Mutating a nanobody against a Bacteroidota peptidase A2 domain-containing protein

The target is a peptidase A2 domain-containing protein from Bacteroidota, or possibly one domain of it: MITLPIYKHSYDMSGAHYFVNLSIDDHSVDFLIDTGATNTVISMELAKQLESFSQCINLNENPIITFSDTINEVAIVPIKNFLIGDKLLNNILVVATNFSFIKNQSSLENFKSFDAVLGIDLLSLFNAKIDFKNNMISFYLPSKRFLKKYYNELLENIKKTN

The starting nanobody, numbered sequentially rather than by an antibody scheme: QVQLVESGGGSVQAGGSLRLSCAASGTTLRTMNFGWFRQAPGKEREGVAALLGLSGNTYYADSVKGRFTVSLDNAKNTVYLQMNSLKPEDTALYYCAAVVFLLGSPLSPSSYNYWGQGTQVTVSA

All structures and outcomes here come from computation, and none was measured by experiment.

True or false: binder mutations L54S and F101W change binding very little? Prediction: false; binding deteriorates sharply, and no reliable complex emerges. Originally, L54 in CDR2 rests against target D121, L125 and Y150, and F101 in CDR3 against target I76, L93, V95 and I158. Serine may offer too little hydrophobic surface, or tryptophan too much bulk. The starting nanobody remains our working design.

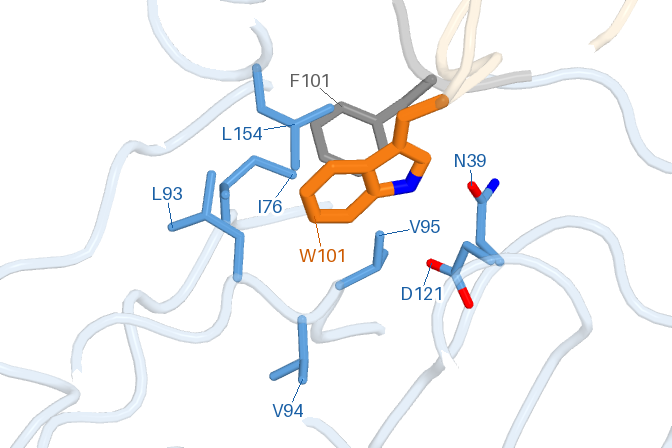
Binder F101W near target I76, L93 and V95, with the old side chain gray, the new one orange and target residues blue. These views use one predicted model apiece and draw its polar contacts as dashes; the text counts only contacts that most of the models share.

With R30A and L52F, is binding tightened or loosened? Prediction: greatly loosened, by the look of it. Binder R30 in CDR1 lies against target Y150 and makes a backbone hydrogen bond to it, while binder L52 meets target T38. The mutant's placement is uncertain, so lost packing and crowding are only possibilities.

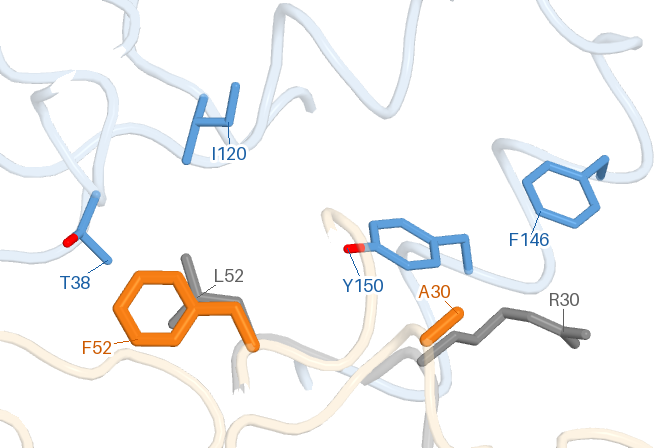
Binder R30A and L52F with target T38, I120, F146 and Y150.

Would the T28Y, F101M mutant bind less well than the working design? Prediction: yes, far less well, with no clear binding mode. Binder T28 hydrogen-bonds to target E153 through both backbone and side chain. Tyrosine may hold its hydroxyl too far out, or flexible methionine may suit the hydrophobic patch around target I76 poorly.

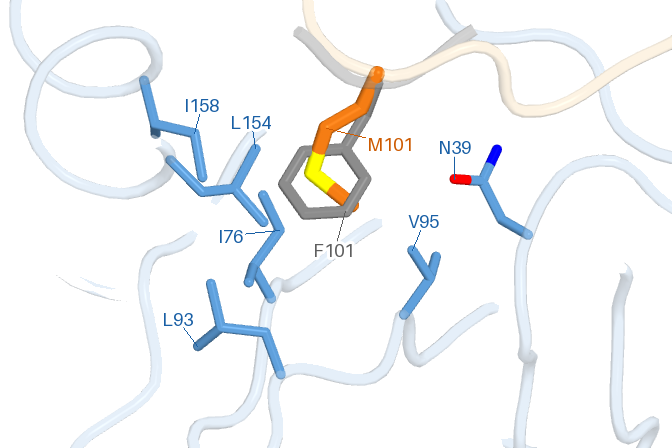
Binder F101M with target I76, L93, V95 and I158.

Do S55Q and L103I cost us anything in binding? Prediction: yes, a great deal, and the mutant cannot be placed reliably. Binder S55 only grazes target I120 and S124, whereas binder L103 sits against target I64 and V95. Isoleucine branches nearer the backbone and may spoil that fit, though glutamine's length could also matter.

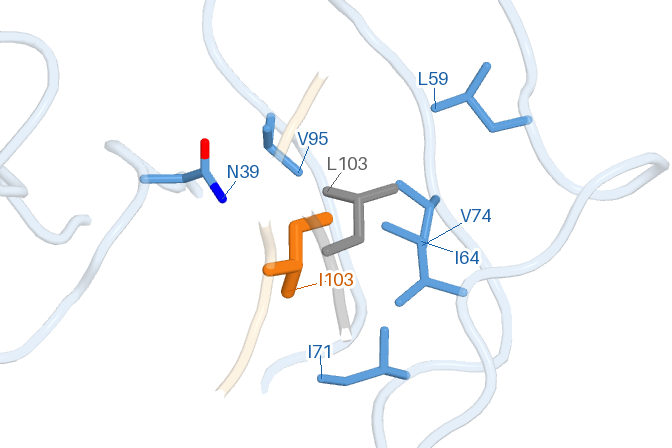
Binder L103I with target L59, I64 and V95.

Would you say T31K and M32L favour or disfavour binding? Prediction: they strongly disfavour it, leaving no convincing complex. In CDR1, M32 merely brushes target N157, but T31 nestles against Y150, E153 and L154 on a target helix, hydrogen-bonding to E153 and N157. Lysine is plausibly too long to do the same.

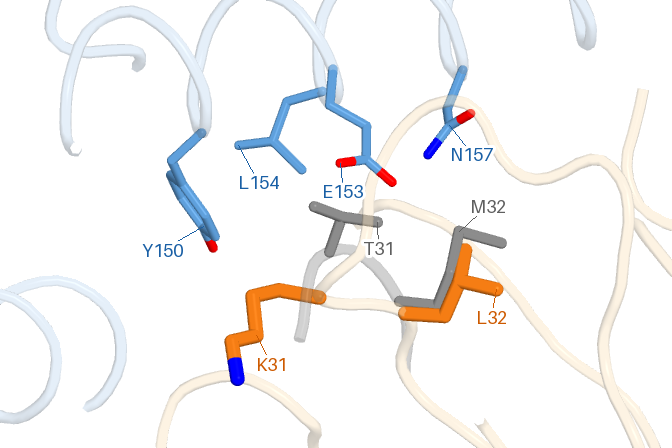
Binder T31K and M32L, overlaid on the earlier pose, with target Y150, E153 and N157.

What happens to affinity when T31L and L103I are introduced? Prediction: it falls steeply, and the pose is unresolved. Leucine lacks the hydroxyl that binder T31 offers target E153 and N157. Yet L103I, beside target I64 and V95, has accompanied a loss before, so either could be responsible.

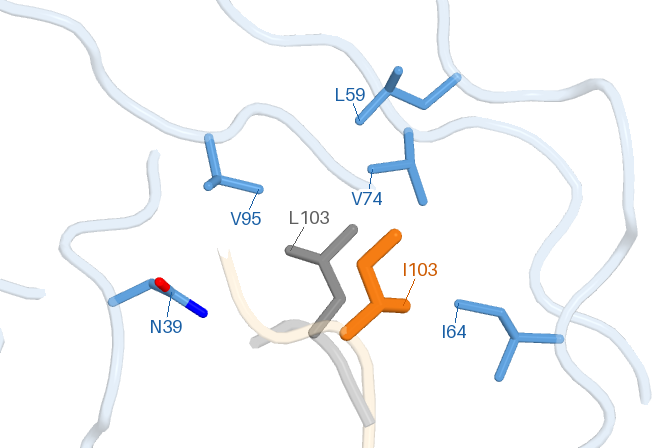
Binder L103I, overlaid on the earlier pose, with target I64, V74 and V95.

True or false: L54I and V100T change binding very little? Prediction: false; binding improves, and this becomes the working design. Binder I54 keeps leucine's contacts with target D121, L125 and Y150. In CDR3, T100 keeps valine's with target L154, N157 and I158, while binder R30 loses its backbone hydrogen bond. Threonine has valine's shape, and its hydroxyl might suit this partly polar surface, but the contacts do not explain the gain.

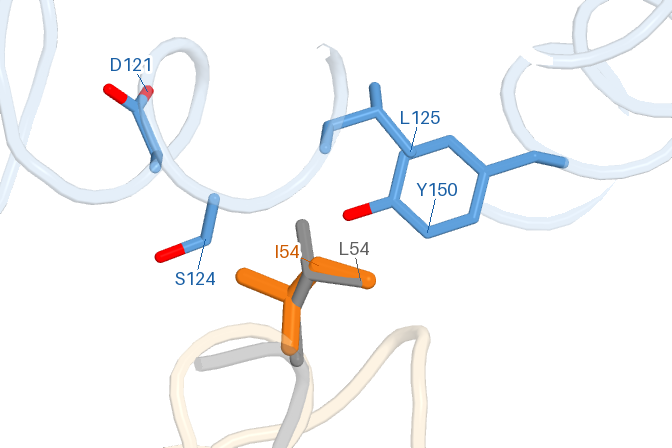
Binder L54I with target D121, L125 and Y150.

With N57T and S110K, is binding tightened or loosened? Prediction: tightened, it seems, so both are carried forward. Binder position 57 in CDR2 skims target I120 before and after, and position 110 in CDR3 trades a light touch on target N62 for one on I65. Such marginal contacts offer no clear explanation.

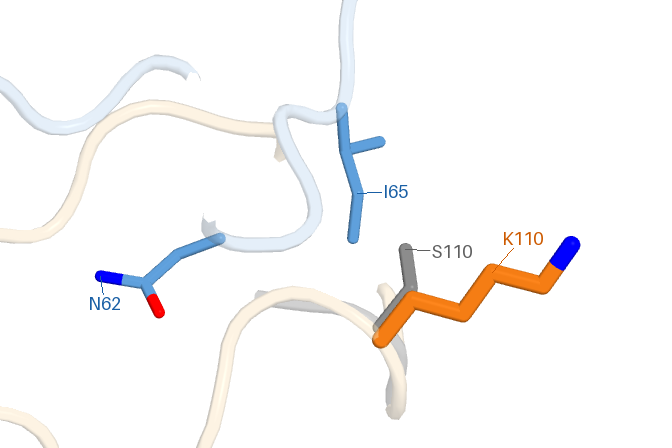
Binder S110K with target N62 and I65.

Would the R30S, T100V mutant bind less well than the working design? Prediction: yes, much less well. Binder S30 keeps arginine's faint contact with target Y150 but not F146. Binder V100 still meets target N157 and I158 but loses L154, and binder T31 loses its hydrogen bond to target E153. The hold on this helix apparently slackens, through either mutation or both.

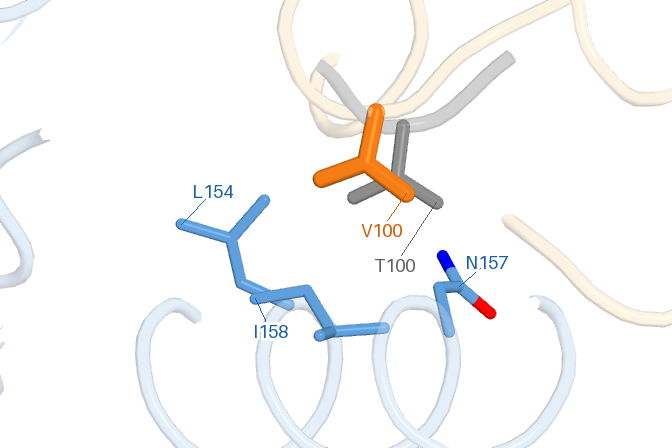
Binder T100V with target L154, N157 and I158.

Do I54L and Y114N cost us anything? Prediction: no cost; binding holds about level, and we keep the working design. Binder L54 adds target Y150 to its contacts with D121 and L125, while binder N114 loses tyrosine's hydrogen bond to the target N157 backbone. Binder G26 and T31 gain backbone hydrogen bonds to target K160 and N157 respectively, but packing is lost at target I120, I158 and L93. These shifts may cancel.

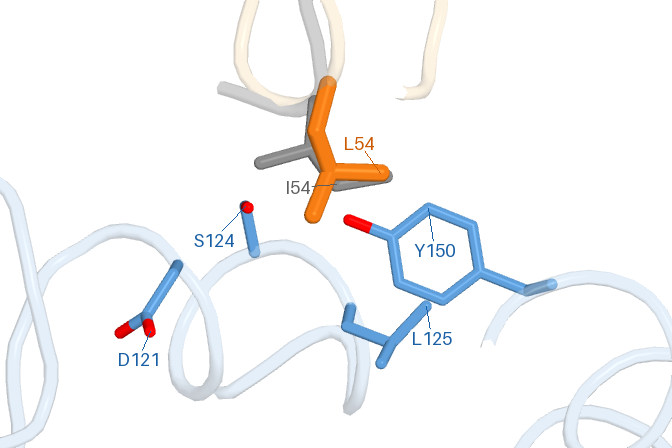
Binder I54L with target D121, L125 and Y150.

Do R30S and T31G favour or disfavour binding? Prediction: they disfavour it heavily, giving no dependable pose. Binder R30 only brushes target F146 and Y150, whereas glycine removes the whole side chain that binder T31 sets against the target helix. That seems the likelier cause, although R30S also figures in an earlier loss.

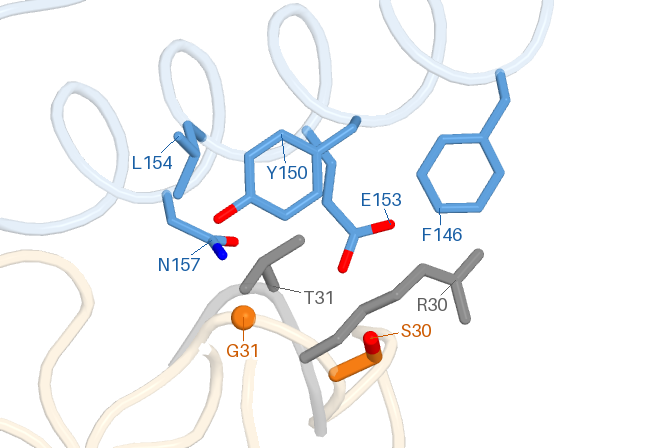
Binder R30S and T31G, overlaid on the earlier pose, with target F146, Y150 and E153.

What happens to affinity with T31R and G104A? Prediction: it drops sharply, with the binding mode left uncertain. Arginine could in principle pair with target E153, but probably outgrows threonine's niche. Binder G104 in CDR3 scarcely reaches target I65, though alanine might restrict the loop's shape.

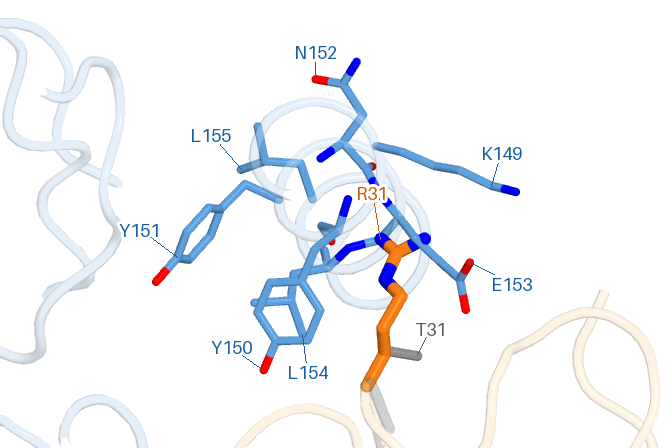
Binder T31R, overlaid on the earlier pose, with target Y150, E153 and L154.

True or false: T31N and I54Q change binding very little? Prediction: false; binding deteriorates badly, and no trustworthy complex appears. Asparagine can hydrogen-bond, but perhaps not with threonine's geometry at target E153 and N157. Glutamine puts a polar amide where binder I54 leans on target D121 and L125, possibly weakening hydrophobic packing.

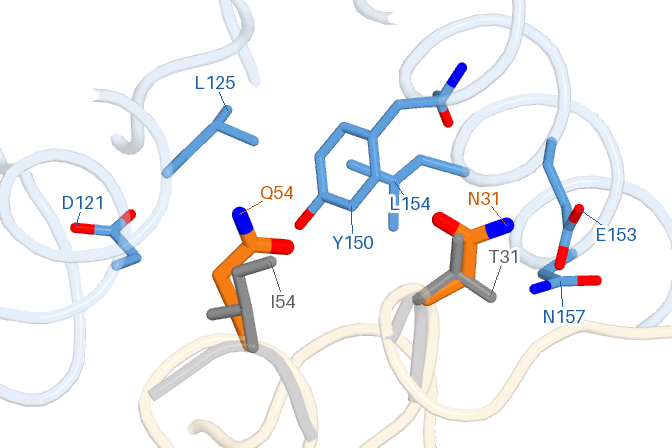
Binder T31N and I54Q, overlaid on the earlier pose, with target D121, L125, E153 and N157.

With S55Y and T100L, is binding tightened or loosened? Prediction: loosened considerably, with no settled pose. In the working design, S55 now lies against target I120, and T100 against target L154, N157 and I158. Both replacements are larger, so either may push the surfaces apart.

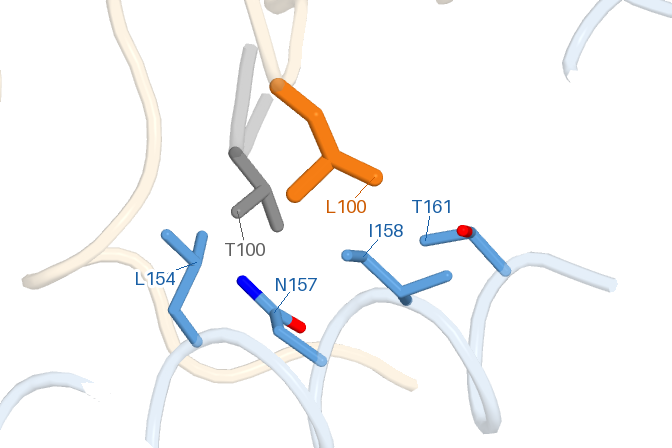
Binder T100L with target L154, N157, I158 and T161.

Would the M32H, T100Y mutant bind less well? Prediction: yes, by a wide margin, and its placement is doubtful. Binder M32 and T100 both press against target N157 in the working design. Rigid rings may not fit where flexible methionine and small threonine do.

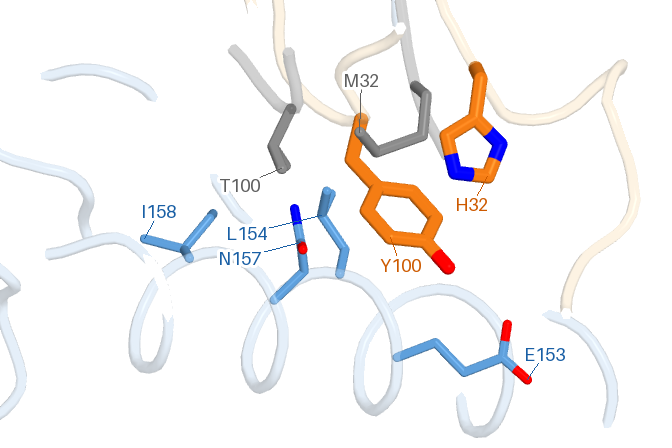
Binder M32H and T100Y with target E153, L154, N157 and I158.

Do R30Q and F101L cost us anything in binding? Prediction: no, we gain binding, and this becomes the working design. Binder Q30 grazes target F146 and Y150 as arginine does. Binder L101 retains target I76 and I158 but gives up L93 and V95, and binder Y114 loses its hydrogen bond to target N157. Leucine may sit more comfortably in this hydrophobic patch, but the contacts alone do not account for the gain.

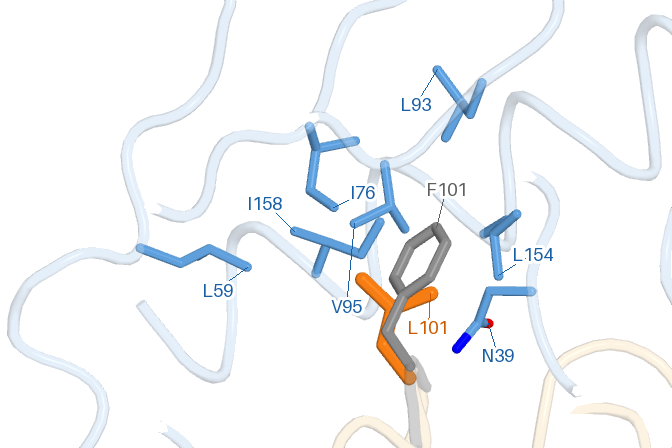
Binder F101L with target I76, L93, V95 and I158.

Would you expect I54F and L102V to favour or disfavour binding? Prediction: they disfavour it markedly, and no credible pose remains. Phenylalanine may overfill the space binder I54 occupies against target D121, L125 and Y150. Binder L102 makes a backbone hydrogen bond to target N39, which valine's branching could disturb indirectly.

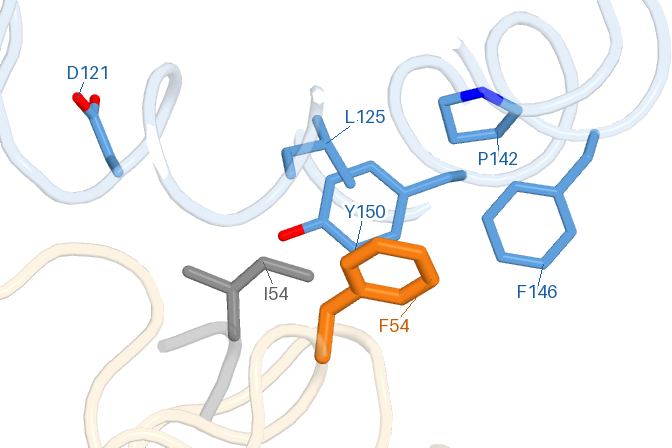
Binder I54F with target D121, L125, F146 and Y150.

The best design overall carries R30Q, L54I, N57T, V100T, F101L and S110K. It is predicted to bind far better than the starting nanobody, with moderate confidence in the modelled interface.

Its sequence: QVQLVESGGGSVQAGGSLRLSCAASGTTLQTMNFGWFRQAPGKEREGVAALLGISGTTYYADSVKGRFTVSLDNAKNTVYLQMNSLKPEDTALYYCAAVTLLLGSPLSPKSYNYWGQGTQVTVSA

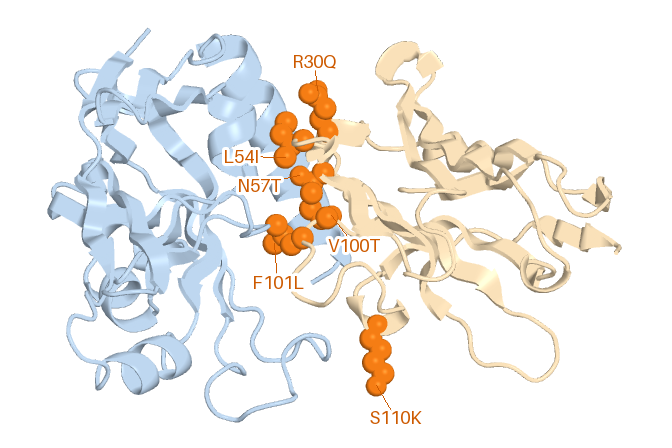
The final complex, with the target pale blue, the binder pale orange and side chains that differ from the start as orange spheres.

What, then, does this target want from a binder? Since the mutations come in pairs, preferences at single positions are inferences. Against the target helix bearing E153 and N157, the predictions favour small hydroxyl-bearing side chains: binder T27, T28 and T31 supply hydrogen bonds, and T100 packs alongside. Every mutant replacing T31, whether with lysine, leucine, glycine, arginine or asparagine, is predicted to bind far worse.

Elsewhere the predictions favour medium-sized aliphatic side chains. That means binder L52 against target T38, isoleucine or leucine at binder 54 against target L125 and Y150, binder L101 against target I76 and I158, and binder L103 against target V95, with the backbone hydrogen bond from binder L102 to target N39 preserved. In the binder, they argue against polar or aromatic residues at 54, extra bulk at 55 or 100, tryptophan or methionine at 101, and isoleucine at 103.